User: How can a small helical binder cover a surface where aromatic rings lie among charged and polar side chains? The target is a pentapeptide repeat-containing protein from Piscirickettsia salmonis.

Target sequence: MVRTREEVICEIERARNSLGRAARINLTGWNLESVNLSGLNLSGARLCGAKLCFANLSGSYLKQIDLSGADLSGANLSAVDLHRAKLVGANLEEVNFNYANLYKADLSDVVSFHRAEFDHTILVDARLGRADLRQTNVSDAVFRLADLSYELGSLIMGRRQPNVPLIIGDSYIALNE

Starting 63-residue minibinder: SEYERKIDAIKHFIKSYASDGPLTQEDIDELLIIMAGFLGEEFERLSRKEQVARLRKLYREVQ

Modelled complex:
């Protein structure tokens, strides 16, 4: 059953009005395919295994959200705040992360980044172990090489992107020398 | 413009970081890293004091 924006807003309001362990927004396993969730505050929500294919999450507040195992294929996550989000084992095929903040996000074991967009995406201190970005556009992405898998680090250094700044520790490395 | 899009994104992140109360020192440190990523060498060449002043200006604009 496909859920609606109104149902999501109702769950946000239920959680906001709750005390104790029931306070967390819980959308685990919900079918939110193609739903418009733009501008909503889902920070800290549980969306483990949710179906979010082609959903619009642009401009939303998603800090510390748990999207582990979620299907986000084709979703619009442009300009979202995902800092410290969990995306472990998510499907991110064709996701738009342009201008998104993924500072310290956990992207370990992501199923696919195929055709995902990372233009001006903040990936500093993001965990990208075993992630495969070989067929993705990483132009102007900002990340620390120490946080990349060996294979990804080799790929980025071997296939230089002229306008992609890199951060190693607290230092930047310009890629368009 | 691309600059305006970058500023809008930074303001959105400041608003998000500040949603649970005043910015902590850790929040400020993270936001300065984000700003350096979007604004590039012009911002990175600023002193820490100048960088914080730029962040505070944007913070006041989103309050």
């Amino acid at each position: 059953m496909v859920r609606t924006r109104e149902e999501v807003i109702c769950e946000i309001e239920r959680a906001r009005n709750s005390l104790g362990r029931a306070a967390r927004i819980n959308l685990t396993g919900w079918n939110l395919e193609s739903v418009n969730l733009s501008g909503l505050n889902l920070s800290g929500a549980r969306l483990c295994g949710a179906k979010l294919c082609f959903a619009n999450l642009s401009g939303s507040y998603l800090k510390q959200i748990d999207l582990s195992g979620a299907d986000l294929s084709g979703a619009n996550l442009s300009a979202v705040d995902l800092h410290r989000a969990k995306l472990v084992g998510a499907n991110l095929e064709e996701v738009n992360f342009n201008y998104a903040n993924l500072y310290k996000a956990d992207l370990s074991d992501v199923v696919s980044f195929h055709r995902a967009e990372f233009d001006h995406t903040i990936l500093v201190d993001a965990r990208l172990g075993r992630a495969d970005l070989r067929q993705t556009n990483v132009s102007d992405a900002v990340f620390r090489l120490a946080d990349l898998s060996y294979e990804l680090g080799s790929l980025i250094m071997g296939r230089r992107q002229p306008n992609v700044p890199l951060i190693i520790g607290d230092s930047y490395i310009a890629l368009n020398e | 413009s691309e600059y305006e899009r970058k500023i809008d994104a930074i303001k959105h992140f400041i608003k998000s970081y500040a949603s649970d109360g005043p910015l902590t020192q850790e929040d400020i440190d993270e936001l300065l890293i984000i700003m350096a990523g979007f604004l590039g060498e012009e911002f990175e060449r600023l002193s820490r004091k100048e960088q914080v002043a730029r962040l505070r200006k944007l913070y006041r604009e989103v309050q």

Model: It has to bury greasy surface while leaving polar groups with partners or water. No binder here has been made or tested, so structures and binding effects alike are predictions. Each trial is compared with the parent, the best design so far.

User: Could E30D boost binding?

Model: Binder Glu30, in helix 2, forms a salt bridge with target Arg84 and rests against Tyr103. No, the replacement is predicted to reduce binding. Asp30 keeps both contacts, but binder Phe38 loses target His120, so the shorter acid may pull the helix out of position.

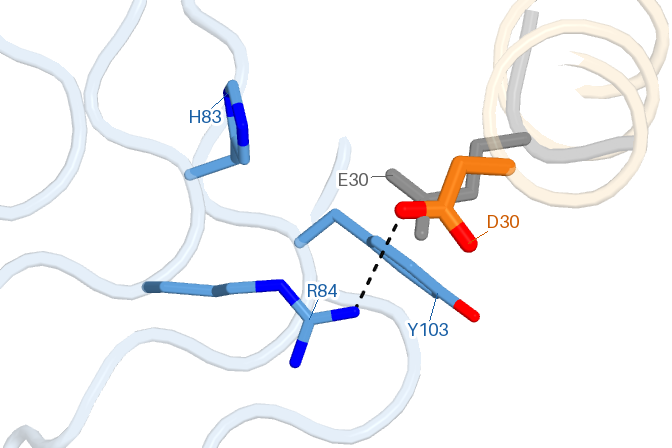
E30D, with the old side chain gray, the new one orange, and target His83, Arg84 and Tyr103 blue. The close-ups each come from a single predicted structure, whose polar contacts are dashed; the text goes by what most predictions agree on, which may be fewer bonds.

User: Up, down or flat: binding after Y17Q with F38M?

Model: Binder Tyr17 touches target His83 and hydrogen-bonds to Asn101, while binder Phe38 covers target Tyr99, His120 and Ile122. Predicted binding is far down, with no reliable placement of the binder. Flexible chains may substitute poorly for rings, though neither replacement can be blamed alone.

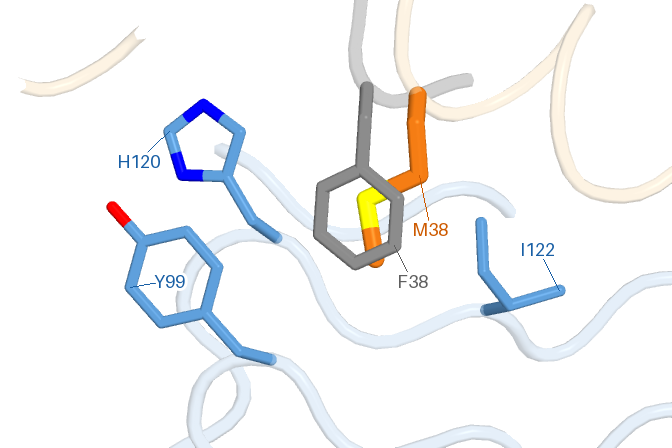
F38M beside target Tyr99, His120 and Ile122.

User: Does I33E lose or gain affinity relative to the parent?

Model: Binder Ile33 lies against target Tyr103 and Val124. The variant gains predicted affinity and becomes the parent. Glu33 keeps only Tyr103, but binder Glu26 now pairs with target Lys104, and binder Ile34 reaches Tyr103. The benefit may come from helix 2 settling differently.

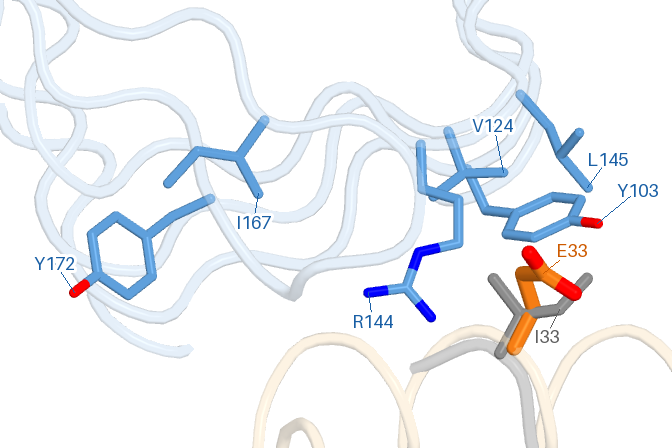
I33E with target Tyr103, Val124 and Arg144.

User: Does E30D weaken binding in this parent?

Model: Binder Glu30 still meets target Arg84 and Tyr103. Yes, modelled binding weakens sharply, and no dependable complex emerges. Aspartate keeps the charge, so glutamate's extra reach probably matters.

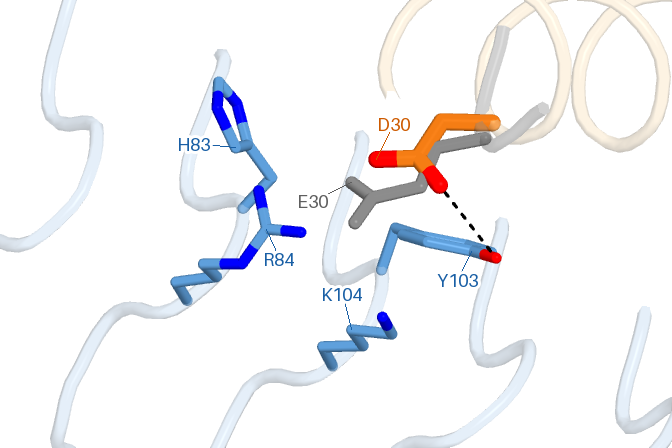
E30D with target Arg84, Tyr103 and Lys104.

User: Characterise the binding outcome of F13N.

Model: Binder Phe13, in helix 1, lies across target Asp81, Ala100 and Asn101. The prediction is impaired binding. Asn13 touches only Asn101, with a hydrogen bond, and the contacts recently gained by binder Glu26 and Ile34 disappear. That bond apparently cannot make up for a broad ring.

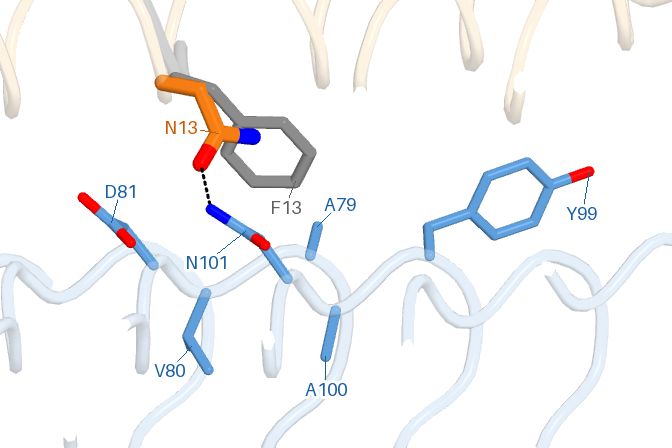
F13N with target Asp81, Ala100 and Asn101.

User: Would you expect Y17F to destabilise the complex?

Model: Binder Tyr17 meets target His83 and bonds to Asn101. Yes, the complex is expected to be much destabilised, and its geometry becomes uncertain. Phenylalanine lacks only the hydroxyl, which suggests that the hydrogen bond is important.

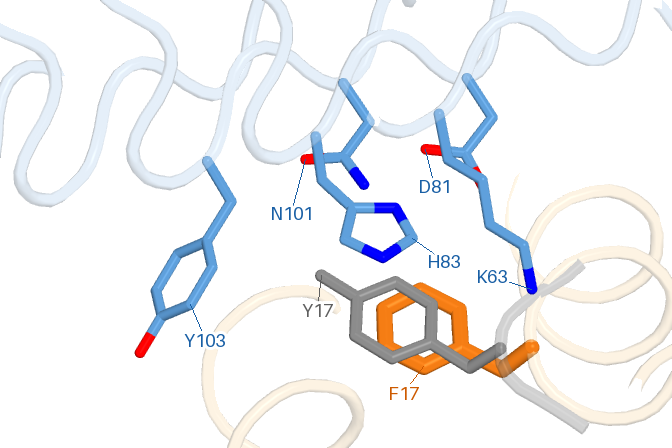
Y17F with target His83 and Asn101.

User: Could S16D strengthen binding?

Model: Binder Ser16 sits against target Tyr61 and Asp81, hydrogen-bonding to Asp81 and, through its own backbone, to target Lys63. No, predicted binding falls steeply, leaving no trustworthy arrangement. A carboxylate here would probably repel Asp81.

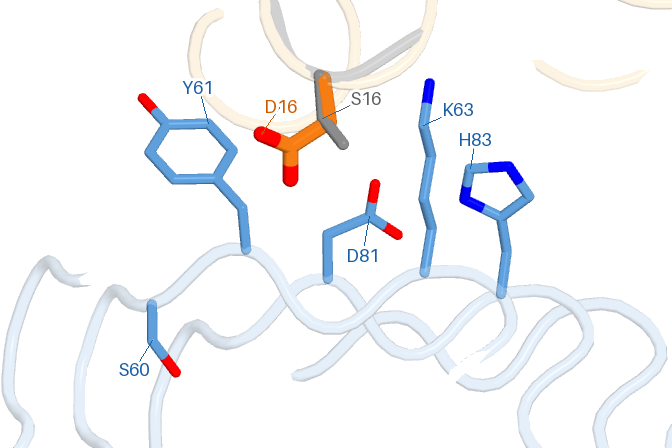
S16D laid onto the parent's pose, with target Tyr61, Lys63 and Asp81.

User: Is binding up, down or flat after H12R?

Model: Binder His12 hydrogen-bonds to target Tyr61 and the backbone of Gly59 and Ser60, nestling against Gly59 and Tyr61. Computed binding is down. Arg12 instead touches target Ala79 and bonds to its backbone, perhaps being too long for the niche that histidine fills.

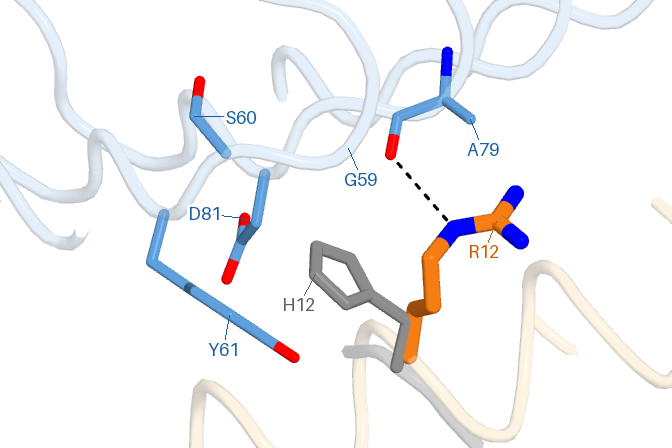
H12R with target Gly59, Ser60, Tyr61 and Ala79.

User: Does I34V with E44R gain or lose affinity?

Model: Binder Ile34 contacts target Tyr103 and Ile122, and binder Glu44, in helix 3, grazes target Asp170. Neither gain nor loss is predicted, so the parent stays. Val34 keeps only Ile122, and Arg44 finds no lasting partner. Binder His12 loses some hydrogen bonds, binder Glu26 loses target Lys104, and binder Glu33 nears the like-charged target Asp125. These contacts do not explain the level result.

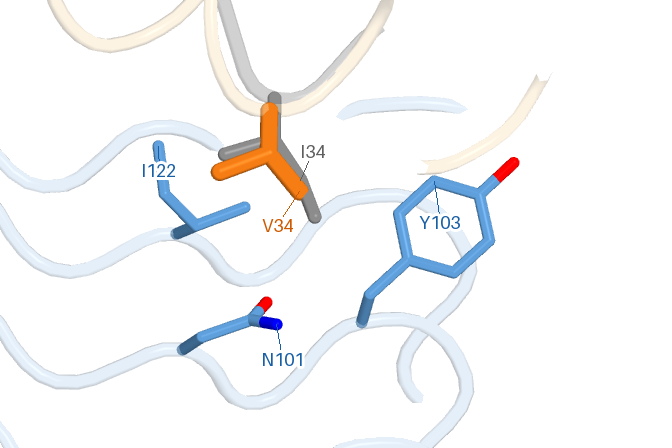
I34V with target Asn101, Tyr103 and Ile122.

User: Does Y17F with I34V weaken binding?

Model: Binder Tyr17 engages target His83 and Asn101, and binder Ile34 engages target Tyr103 and Ile122. Yes, predicted binding is far weaker, with no credible fit. Y17F alone does the same, so the missing hydroxyl is probably explanation enough.

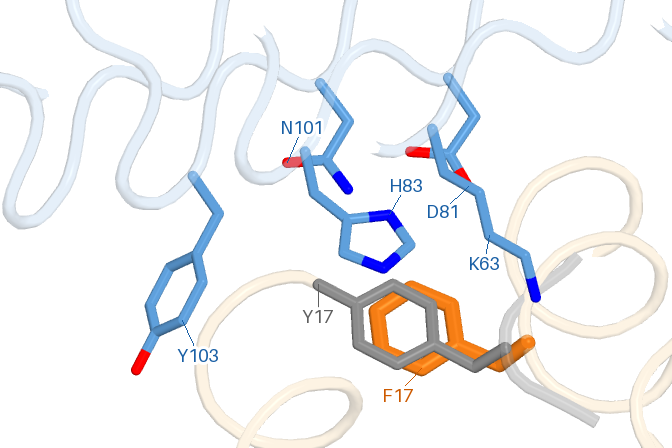
Y17F with target His83, Asn101 and Tyr103.

User: How would you characterise binding after A9G?

Model: Binder Ala9 only brushes target Tyr99. Impaired binding is expected. Gly9 makes no consistent contact, and its flexibility may loosen helix 1.

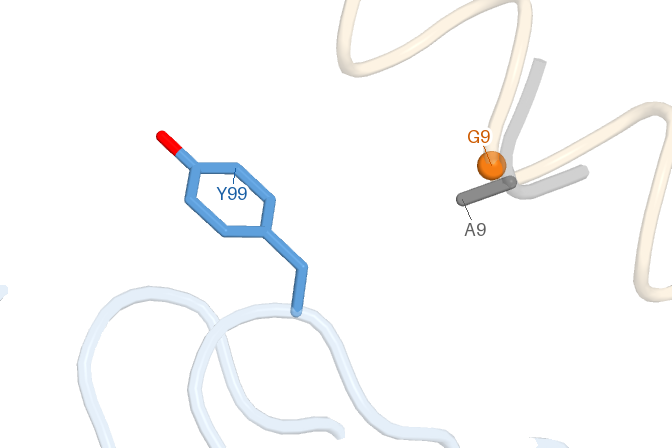
A9G beside target Tyr99.

User: Would A9I with F13I destabilise the complex?

Model: Binder Ala9 skims target Tyr99, while binder Phe13 spans target Asp81, Ala100 and Asn101. Yes, the modelled complex is destabilised. Ile9 reaches target Ala79 and Tyr99, and binder Glu2 bonds to Tyr99, but Ile13 gives up Ala100. Binder Tyr17 also loses its bond to Asn101, and binder Phe38 leaves target His120. The branched chains may displace their neighbours, though their effects cannot be separated.

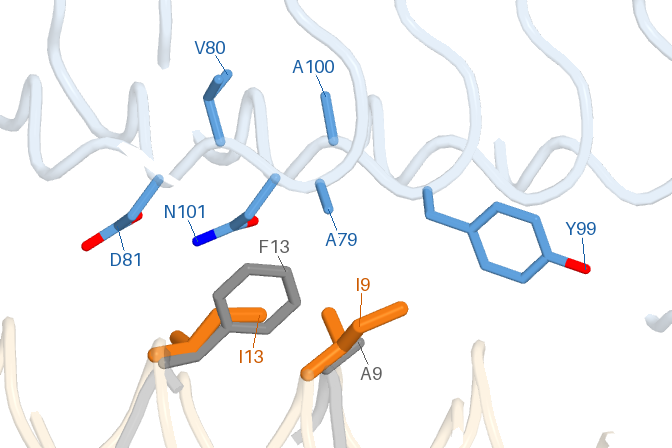
A9I and F13I with target Ala79, Asp81, Tyr99 and Asn101.

User: Could K6N boost binding?

Model: Binder Lys6 lightly contacts target Tyr99 and His120. No, it is expected to reduce binding. Asn6 grazes the same residues, while binder His12 loses its bond to the backbone of target Ser60. The local contacts offer no clear cause, but asparagine is a poorer helix former.

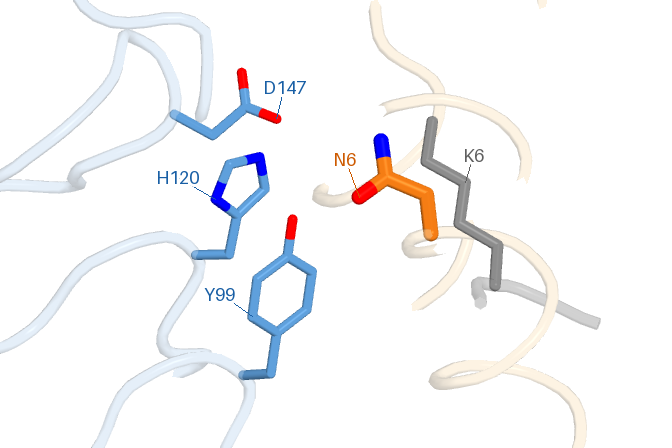
K6N with target Tyr99, His120 and Asp147.

User: Up, down or flat after E33V with E44R?

Model: Binder Glu33 rests on target Tyr103, and binder Glu44 just reaches target Asp170. Predicted binding is up, and both replacements enter the parent. Val33 touches Tyr103 and target Val124, Arg44 has no stable contact, and binder Ile34 loses Tyr103. A compact nonpolar chain may suit this patch, but isoleucine touches the same residues and fares worse than glutamate, so contact alone is no explanation. Neither replacement is isolated here.

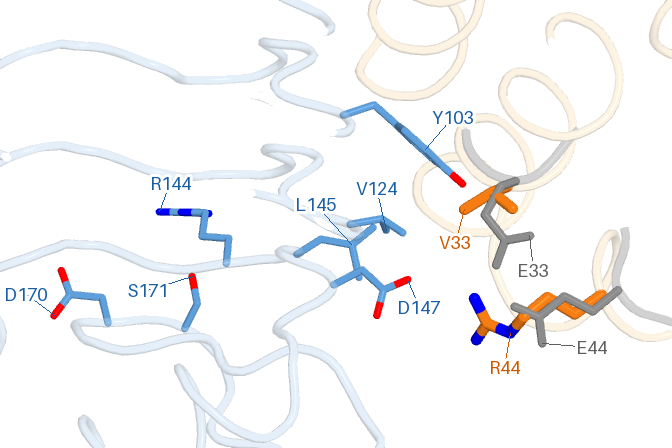
E33V and E44R with target Tyr103, Val124 and Asp170.

User: Is affinity lost or gained with E2D and R5F together?

Model: Binder Glu2 hydrogen-bonds to target His120, and binder Arg5 leans on target Tyr99. A gain is predicted, and both carry forward. Asp2 only grazes Tyr99, while Phe5 lies against it. Binder Phe13 adds target Ala79, and binder Glu30 adds a salt bridge to target Lys104. Ring-to-ring packing may help, though the credit belongs to the pair.

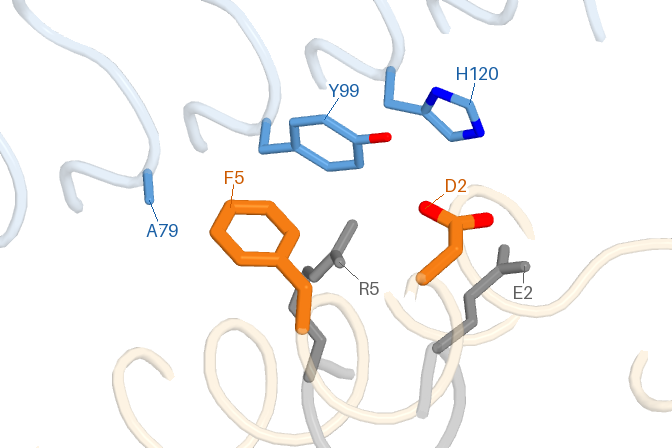
E2D and R5F with target Ala79, Tyr99 and His120.

User: Does S16G with F38Y weaken binding?

Model: Binder Ser16 engages target Tyr61, Lys63 and Asp81, and binder Phe38 covers target Tyr99, His120 and Ile122. Yes, modelled binding weakens. Gly16 keeps only the backbone bond to Lys63. Tyr38 retains the ring's contacts, adding target Val142 and a bond to the His120 backbone. Among other shifts, binder Lys6 leaves Tyr99 and His120, and binder His12 trades target Ser60 for Ala79. Losing serine may outweigh the additions, but neither replacement is tried alone.

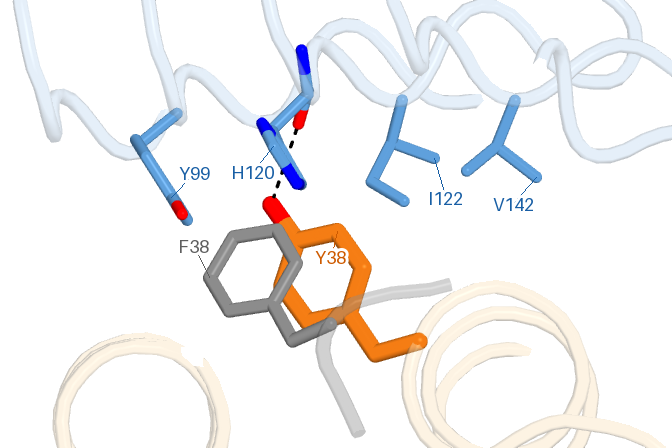
F38Y with target Tyr99, His120, Ile122 and Val142.

User: Characterise the outcome of F5W with E30A.

Model: Binder Phe5 touches target Tyr99, and binder Glu30 bridges target Arg84 and Lys104 while resting on Tyr103. Severely impaired binding is predicted, without a well-defined complex. Lost salt bridges are a plausible cause, given the sensitivity to E30D, though tryptophan's bulk may contribute.

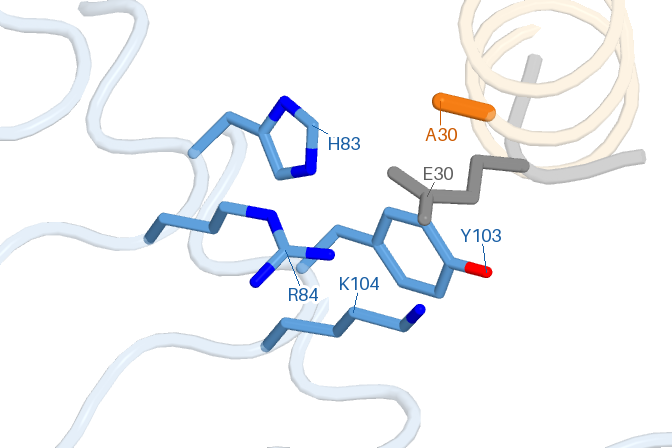
E30A with target Arg84, Tyr103 and Lys104.

User: Would you expect S16N with Y17S to destabilise the complex?

Model: Binder Ser16 and Tyr17 hydrogen-bond to target Asp81 and Asn101, beside target Tyr61 and His83. Yes, the complex is predicted to be greatly destabilised, and the binder cannot be placed reliably. Serine probably cannot span tyrosine's distance to Asn101, and asparagine may crowd position 16.

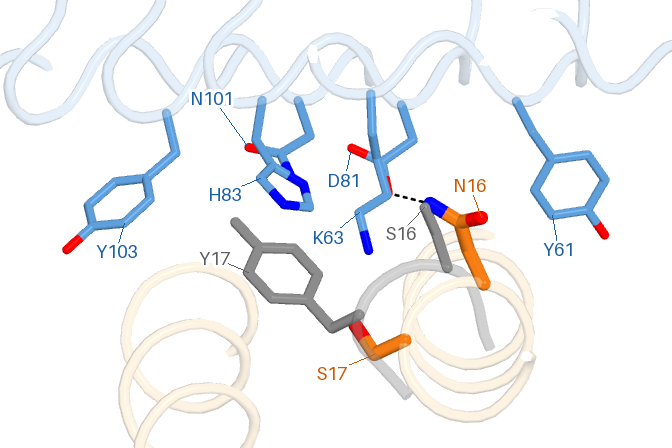
S16N and Y17S with target Tyr61, Asp81, His83 and Asn101.

User: Which design is best overall?

Model: The one carrying E2D, R5F, I33V and E44R relative to the start. Its predicted binding is far better, and its interface is modelled with confidence.

Final sequence: SDYEFKIDAIKHFIKSYASDGPLTQEDIDELLVIMAGFLGEEFRRLSRKEQVARLRKLYREVQ

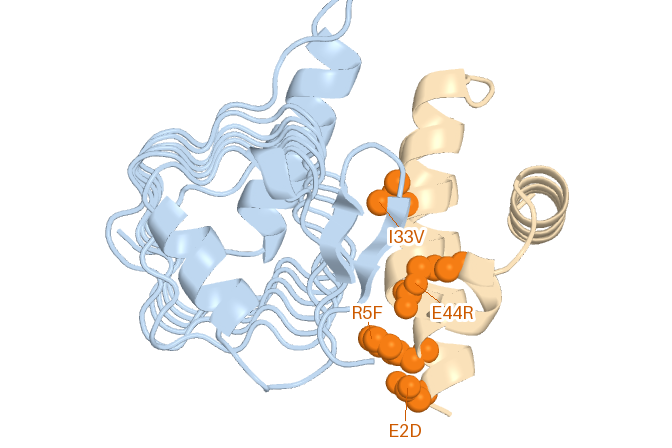
The final complex, with the target pale blue, the binder pale orange, and side chains that differ from the start as orange spheres.

User: What does this target want from a binder?

Model: On binder helix 1, the predictions favor His12 for the target loop from Gly59 to Tyr61, a broad Phe13 ring over target Ala100 and Asn101, a small Ser16 donating to target Asp81, and Tyr17 with its hydroxyl reaching target Asn101.

On helix 2, they favor glutamates at binder positions 26 and 30 facing target Arg84 and Lys104. Beside these, nonpolar binder Val33, Ile34 and Phe38 cover the target patch around Tyr103, Ile122 and Val124. Binder Phe5 meets target Tyr99, and in the final model binder Arg44 meets target Tyr172, though these and Val33 are supported only by paired replacements.

The predictions argue against removing the binder's Tyr17 hydroxyl, shortening Glu30, placing an acid at position 16, giving up the rings at 12 and 13, or putting poor helix formers at 6 and 9.